Point mutations in a nanobody directed at a DinB-like protein

The starting design was a 119-residue nanobody (VHH), modelled against one helix and a neighbouring loop of a DinB-like domain-containing protein from the FCB group of bacteria. All structures and binding effects described here were computed, not measured.

Target sequence: MDDPRLREILNLLDPSAGKRLWYGGSTVIGCLRGVTPEQAAWRPAPKRHSIWELTLHLAYWKYAVRRHLEALPQGTFPRSPANWPAVPRPADARLWKADRALLRAEHFGLVKAVRAFDPLRLDEGVLGSGNYLFVDLLFGAVSHDLYHVGQIQVLKRLQQTRRGRAK

Starting binder sequence: QVQLAETGGGLVQPGGARTLSCAASESIYSFIMLGWYRQAPGKPRELVAEIETDGTTEYGDSLKGRFTISRDNAANTVNLQMNNLAPEDTALYYCNAFRYLNHSAYDYWGQGTQVTVSS

Structure prediction before any mutation:
Amino acid sequence: MDDPRLREILNLLDPSAGKRLWYGGSTVIGCLRGVTPEQAAWRPAPKRHSIWELTLHLAYWKYAVRRHLEALPQGTFPRSPANWPAVPRPADARLWKADRALLRAEHFGLVKAVRAFDPLRLDEGVLGSGNYLFVDLLFGAVSHDLYHVGQIQVLKRLQQTRRGRAK
Amino acid sequence: QVQLAETGGGLVQPGGARTLSCAASESIYSFIMLGWYRQAPGKPRELVAEIETDGTTEYGDSLKGRFTISRDNAANTVNLQMNNLAPEDTALYYCNAFRYLNHSAYDYWGQGTQVTVSS
Repeated sequence: MDDPRLREILNLLDPSAGKRLWYGGSTVIGCLRGVTPEQAAWRPAPKRHSIWELTLHLAYWKYAVRRHLEALPQGTFPRSPANWPAVPRPADARLWKADRALLRAEHFGLVKAVRAFDPLRLDEGVLGSGNYLFVDLLFGAVSHDLYHVGQIQVLKRLQQTRRGRAK
Repeated sequence: QVQLAETGGGLVQPGGARTLSCAASESIYSFIMLGWYRQAPGKPRELVAEIETDGTTEYGDSLKGRFTISRDNAANTVNLQMNNLAPEDTALYYCNAFRYLNHSAYDYWGQGTQVTVSS
């Protein structure tokens, strides 16, 4: 079923291979390419989130949105606590790979749920969410990706500057 | 306790092909990563291939193209197709399944299946 809103949401969540968004930036998956576990664990300040924390936060909210779309009960996201799951300490390469794998699994699980979503329901209210419509939830998910990709890119750049000064 | 059972090993002539299969005692979807590792005598265990829940794969250096990892949902197995085998591929091949829930990470290993490529 073709609906322009759903089509554009999918173009932003799951752009075709080789096709660039008109914004030109990294995808939520692509922005993590080459990030080491040590770089992922680094916090720029005690009250600021690391790339790893942002990765799990993104995975959690993709999970949460998907459950609304599928009308399934809140469940068993495999990291805790909700919203901002704890990251491993100390940094560990296999655990970082596994958490990137978790983000991919939740991302493509969300994409699949959006592809299967009935476009006639886009203007329906999301049960238990007050004034949110499904269309608002989905554009919110897109915006959430872009917002946090921006943060991740800044955190990557800050670590390049730190290494430069240490020389 | 998770059980992993490898099959498909044996003696192979150079240039030959072989498919290894790993049956899991639980759904293969309960693991965030599934894979194959190998260990030749006197060498450390090394990654051969790994497949993630979404189908993303990773291969050991120079094995991509010759080796292909896949899942068979109906059989609940993770499989390794090996082509153009050479004596340097002789090793004990291990199935691996990785579970990571909350703060608990577990690697499960099979007992291994020997692949021997005659010289």

Residues are numbered sequentially along each chain, not by an antibody scheme. The target helix presented three basic residues, which formed salt bridges with the binder: Arg94 with Glu50 and Asp107, Lys97 with Glu50 and Glu58, and Arg104 with Glu52. Binder Ile32, Met33, Phe98 and Tyr100 covered the helix's nonpolar residues Leu95, Ala98, Ala101 and Leu102, while CDR3 also reached the target loop around Pro78. This design was the first reference, and each mutant was made from and compared with the reference of the time.

1. Following L101E, the complex showed greatly impaired predicted binding. Binder Leu101, in CDR3, had rested against target Pro78, and with glutamate there the binder could not be placed reliably. A charged group probably made a poor partner for the nonpolar proline ring.

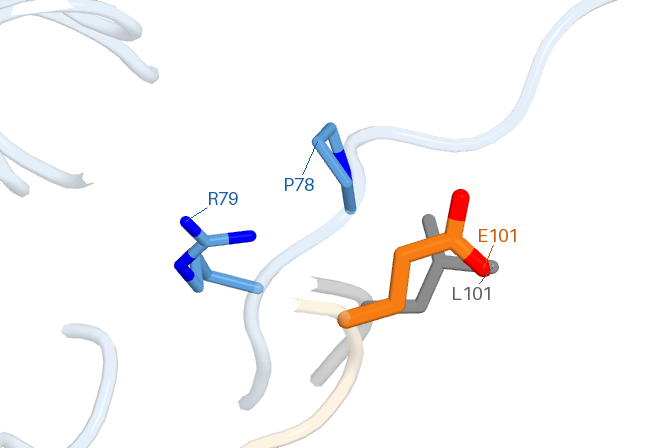
L101E near target Pro78 and Arg79, with the old side chain in gray, the new one in orange and target residues in blue. In every panel, a dashed line is a polar contact in that particular model; the description keeps to bonds found in a majority of the models.

2. Following M33D, the target was expected to be bound far more weakly than by the reference. Met33, in the binder's CDR1, had packed against target Lys97 and Ala98, whereas the mutant gave no dependable pose. Despite the nearby lysine, a short, charged aspartate seemed unable to replace that nonpolar contact.

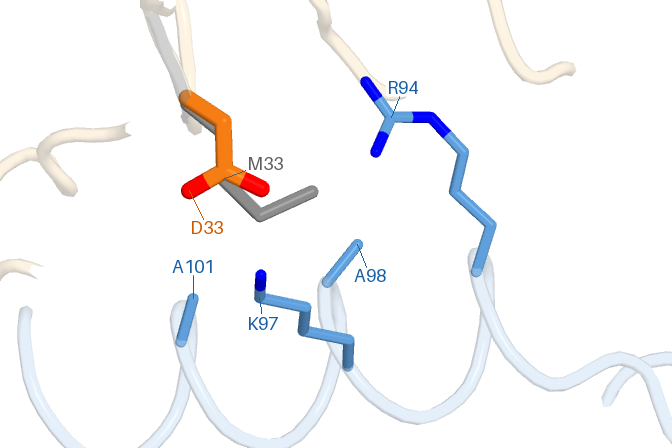
M33D laid onto the earlier design's pose, with target Arg94, Lys97, Ala98 and Ala101.

3. Against the target, the L101V mutant was predicted to perform far worse than the reference. Its position on the target was uncertain, so new contacts could not be assigned. Valine is nonpolar but shorter than leucine and branched nearer the backbone. Together with L101E, this suggested that the contact with target Pro78 depended on shape as well as hydrophobicity.

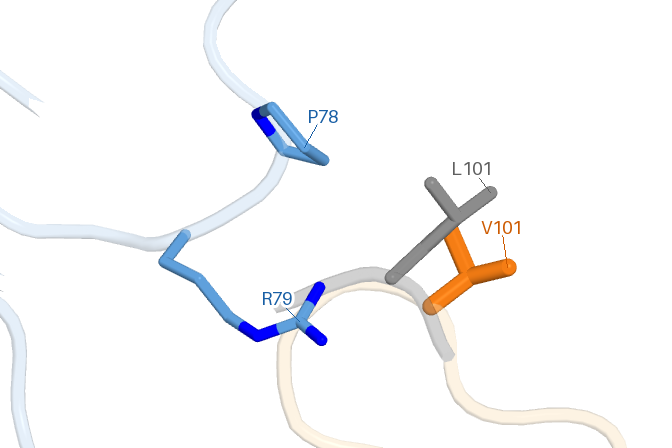
L101V near target Pro78 and Arg79.

4. With M33L introduced, the computed affinity for the target rose sharply, and this mutant became the reference. Binder Leu33 touched target Lys97 and Ala98, as methionine had. Elsewhere, binder Thr53 lost contact with target Ala105, and binder Tyr100 with target Asp99, so the contacts alone did not explain the gain. Leucine may have filled the same nonpolar site with less flexibility.

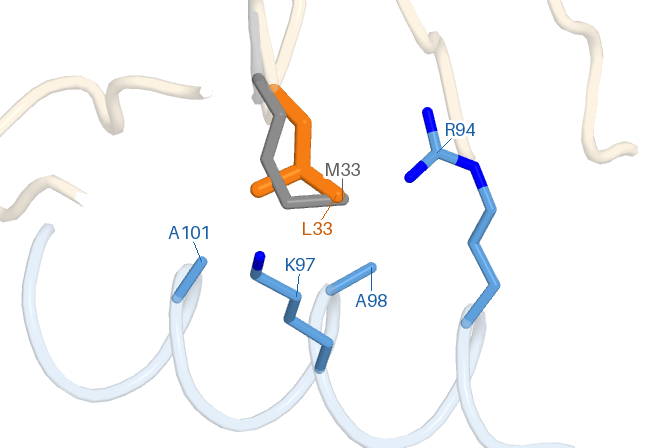
M33L with target Arg94, Lys97, Ala98 and Ala101.

5. Following I32R, the modelled complex showed severely impaired binding. In the reference, binder Ile32 lay on target Ala98, Ala101 and Leu102, but no trustworthy arrangement emerged for the mutant. That nonpolar patch was probably ill suited to a long, charged side chain.

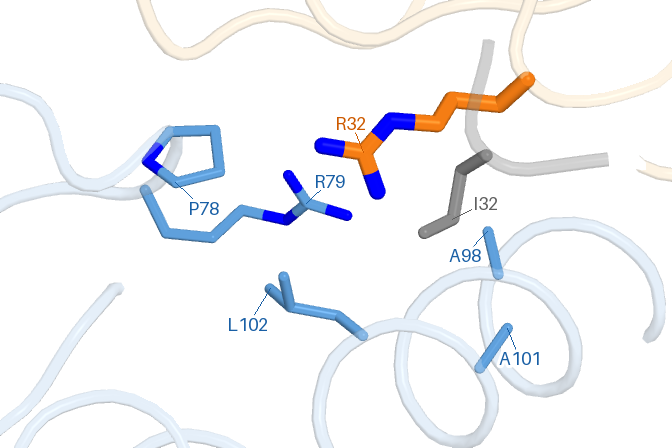
I32R with target Pro78, Arg79, Ala98, Ala101 and Leu102.

6. Following E50K, the target was predicted to be bound much less well than by the reference. Glu50, in the binder's CDR2, had bridged both Arg94 and Lys97 of the target, and the mutant had no well-defined binding mode. Reversing the charge presumably replaced those attractions with repulsion.

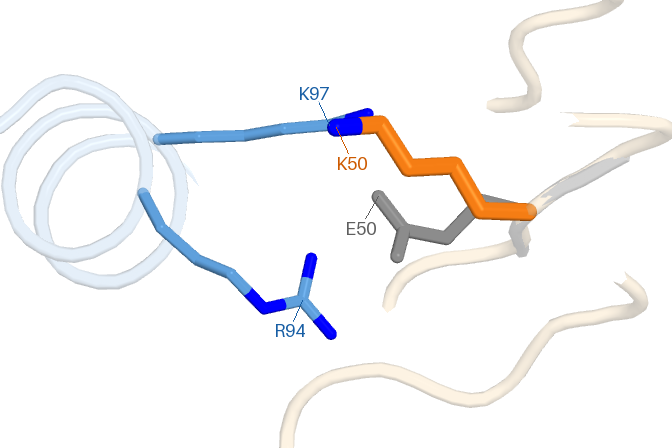
E50K laid onto the earlier design's pose, with target Arg94 and Lys97.

7. The N102R mutant performed worse than the reference in the predictions. Binder Asn102 had paired its backbone with that of target Pro78, rested on Arg79, and hydrogen-bonded to Arg79 and Ser80. Arginine kept the backbone pairing and reached the backbone of target Phe77, but gave up the other contacts. The compact amide appeared to fit this loop better.

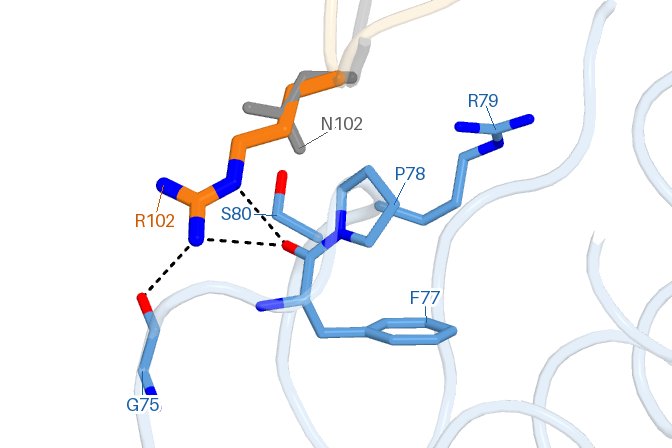
N102R beside target Phe77, Pro78, Arg79 and Ser80.

8. With Y100H introduced, predicted affinity fell. Binder Tyr100 had packed against target Arg79, Leu95 and Ala98, with a backbone hydrogen bond to Arg79. Histidine lost that bond and the Ala98 contact, although it touched target Pro88 and binder Thr53 regained target Ala105. The smaller, more polar ring probably spanned the gap between loop and helix less well.

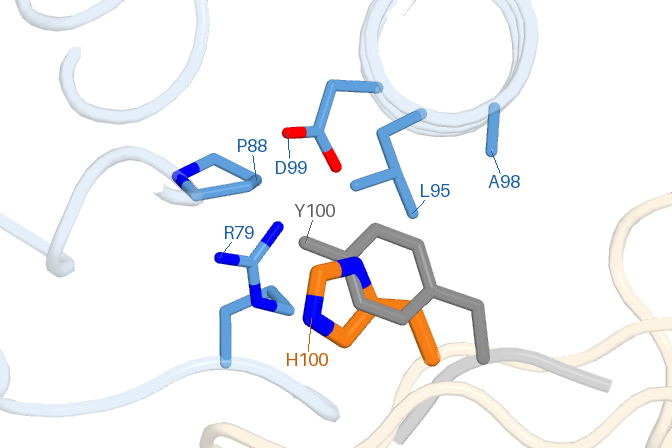
Y100H among target Arg79, Pro88, Leu95, Ala98 and Asp99.

9. Following D107Y, the complex showed a large loss of computed binding. The salt bridge from binder Asp107 to target Arg94 gave way to simple packing. Other CDR3 contacts shifted too: Phe98 lost target Arg94, and Tyr100 lost target Leu95 and its hydrogen bond to Arg79. New hydrogen bonds from binder Tyr100 to target Asp99 and from binder His103 to target Pro78 evidently did not compensate. The charge pair may have helped to position CDR3.

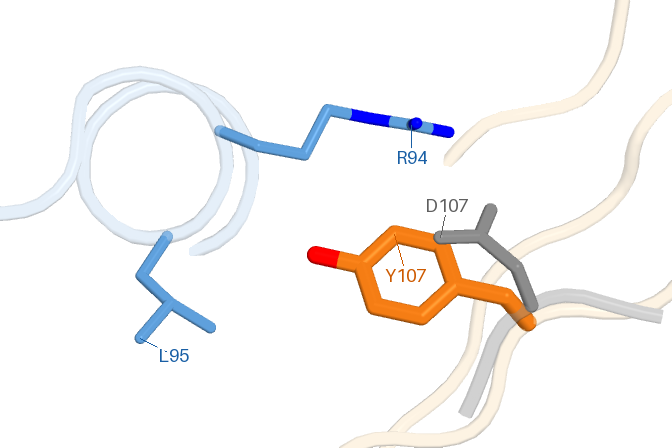
D107Y with target Arg94 and Leu95.

10. Following I32Y, the target was expected to be held far more weakly than by the reference. No credible pose replaced the one in which binder Ile32 covered target Ala98, Ala101 and Leu102. Since tyrosine and arginine are both larger and more polar than isoleucine, the site seemed to prefer a compact aliphatic residue.

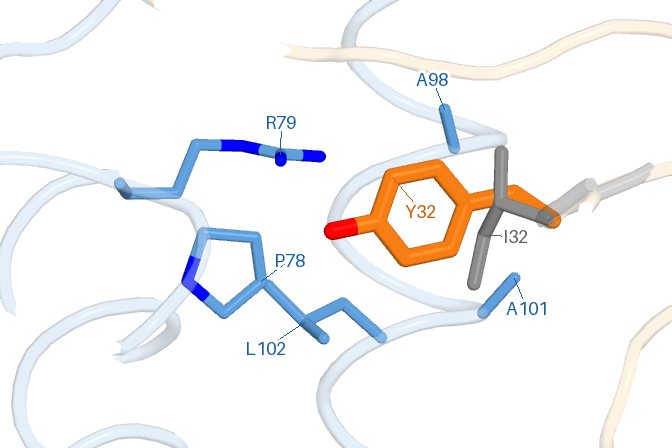
I32Y laid onto the earlier design's pose, with target Pro78, Arg79, Ala98, Ala101 and Leu102.

11. Against the target, the E58D mutant was predicted to outperform the reference, and the mutation was carried forward with M33L. Binder Asp58 kept the salt bridge to target Lys97 and now also packed against that residue. The shorter acid may have held the lysine more closely, with less side-chain freedom to lose on binding.

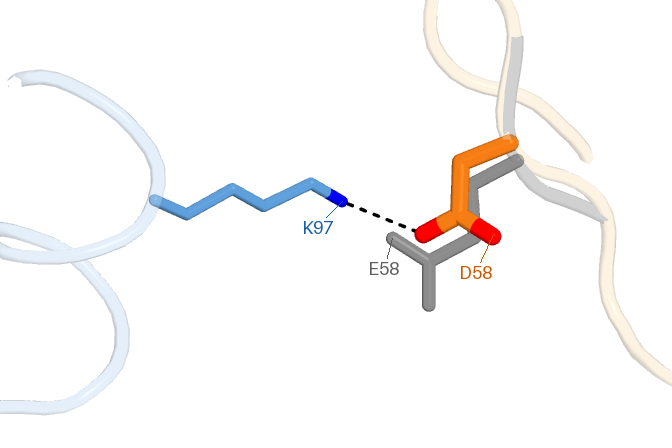
E58D beside target Lys97.

12. With D54S introduced, modelled affinity rose, making M33L/D54S/E58D the reference. Binder Asp54 had lain against target Phe108, whereas serine touched target Arg104. Binder Thr53 and Asn102 also gained packing with target Ala105 and Arg79, respectively. Removing a charge from beside an aromatic ring plausibly helped, since the aspartate had formed no salt bridge to offset the cost of shedding water.

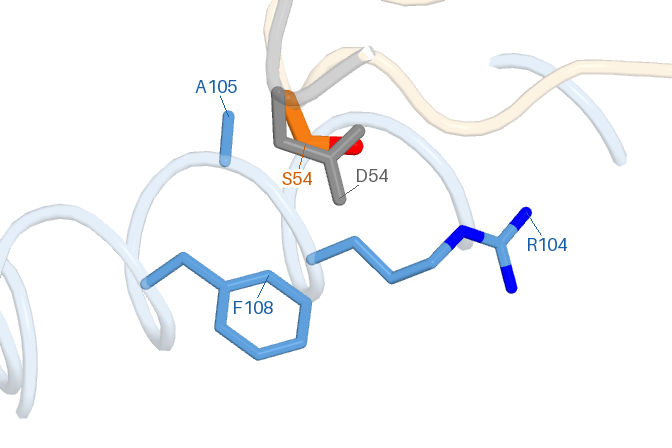
D54S with target Arg104, Ala105 and Phe108.

13. Following F98Y, the complex showed essentially unchanged predicted binding, and the reference was retained. The binder's ring still touched target Arg94 and Ala98, but no longer Leu95. Binder Tyr100 traded its hydrogen bond to target Arg79 for one to the Ala98 backbone, and its Leu95 contact for Pro78. Binder Ile32 gained target Ala98, while binder Leu101 left Pro78. These exchanges apparently cancelled out.

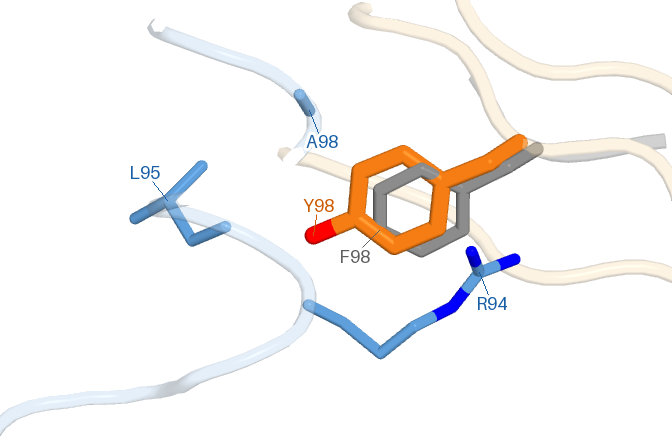
F98Y with target Arg94, Leu95 and Ala98.

14. Following E52Q, the target was predicted to be bound less well than by the reference. Binder Gln52 still rested on target Ala101, but the salt bridge to Arg104 was gone. Because glutamine is nearly the same shape as glutamate, the missing charge was the likely cause.

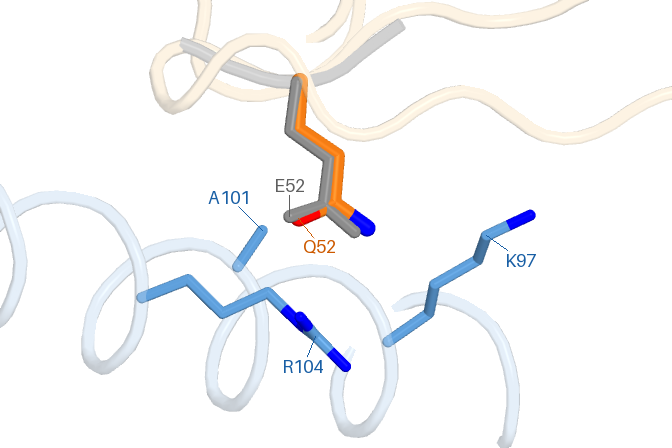
E52Q with target Lys97, Ala101 and Arg104.

15. The N102F mutant was computed to perform far worse than the reference. Binder Phe102 kept the backbone pairing with target Pro78 and packed against Thr76, Pro78 and Arg79, but lost the hydrogen bonds to Ser80. Arginine had lost them too, suggesting that these polar contacts mattered more than added bulk.

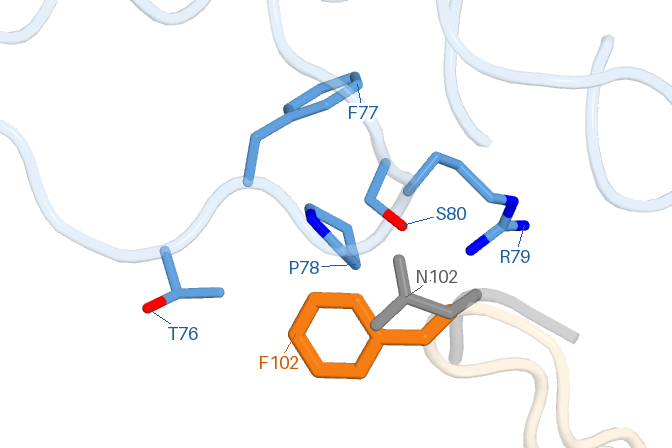
N102F along the target loop from Thr76 to Ser80.

16. With T53Y introduced, predicted affinity held roughly steady, and the mutation was not kept. Binder Tyr53 touched target Ala105, as threonine had, and the larger ring found no additional partner.

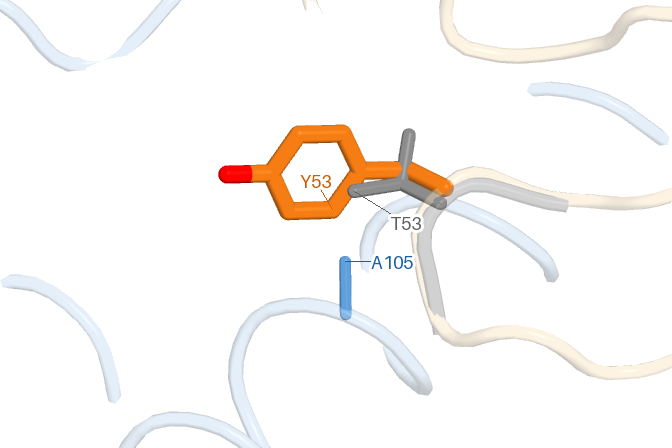
T53Y beside target Ala105.

The best design overall was M33L/D54S/E58D. Its predicted binding was far better than that of the starting design, and its interface was modelled with confidence.

Final binder sequence: QVQLAETGGGLVQPGGARTLSCAASESIYSFILLGWYRQAPGKPRELVAEIETSGTTDYGDSLKGRFTISRDNAANTVNLQMNNLAPEDTALYYCNAFRYLNHSAYDYWGQGTQVTVSS

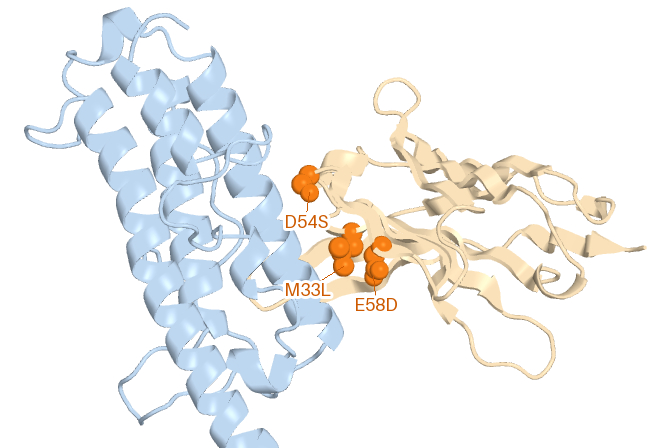
The final complex, with the target in pale blue, the binder in pale orange and side chains that differ from the start as orange spheres.

The predictions favored a binder that met the target's basic helix with acids: Glu50 and Asp107 for target Arg94, Glu50 and Asp58 for Lys97, and Glu52 for Arg104. Removing or reversing these charges was unfavorable wherever it was tried. At binder position 54, where the acid had no salt-bridge partner, a small neutral serine was preferred.

On the nonpolar surfaces, the predictions favored medium-sized aliphatic binder residues, with Ile32 and Leu33 on the helix and Leu101 on target Pro78. They argued against charge at these three positions, a bulky ring at 32 and the shorter valine at 101. At the target loop, they preferred binder Tyr100 to histidine, and Asn102, hydrogen-bonded to target Ser80, to larger side chains. Tyrosine at binder position 53 or 98 was tolerated but brought no predicted gain.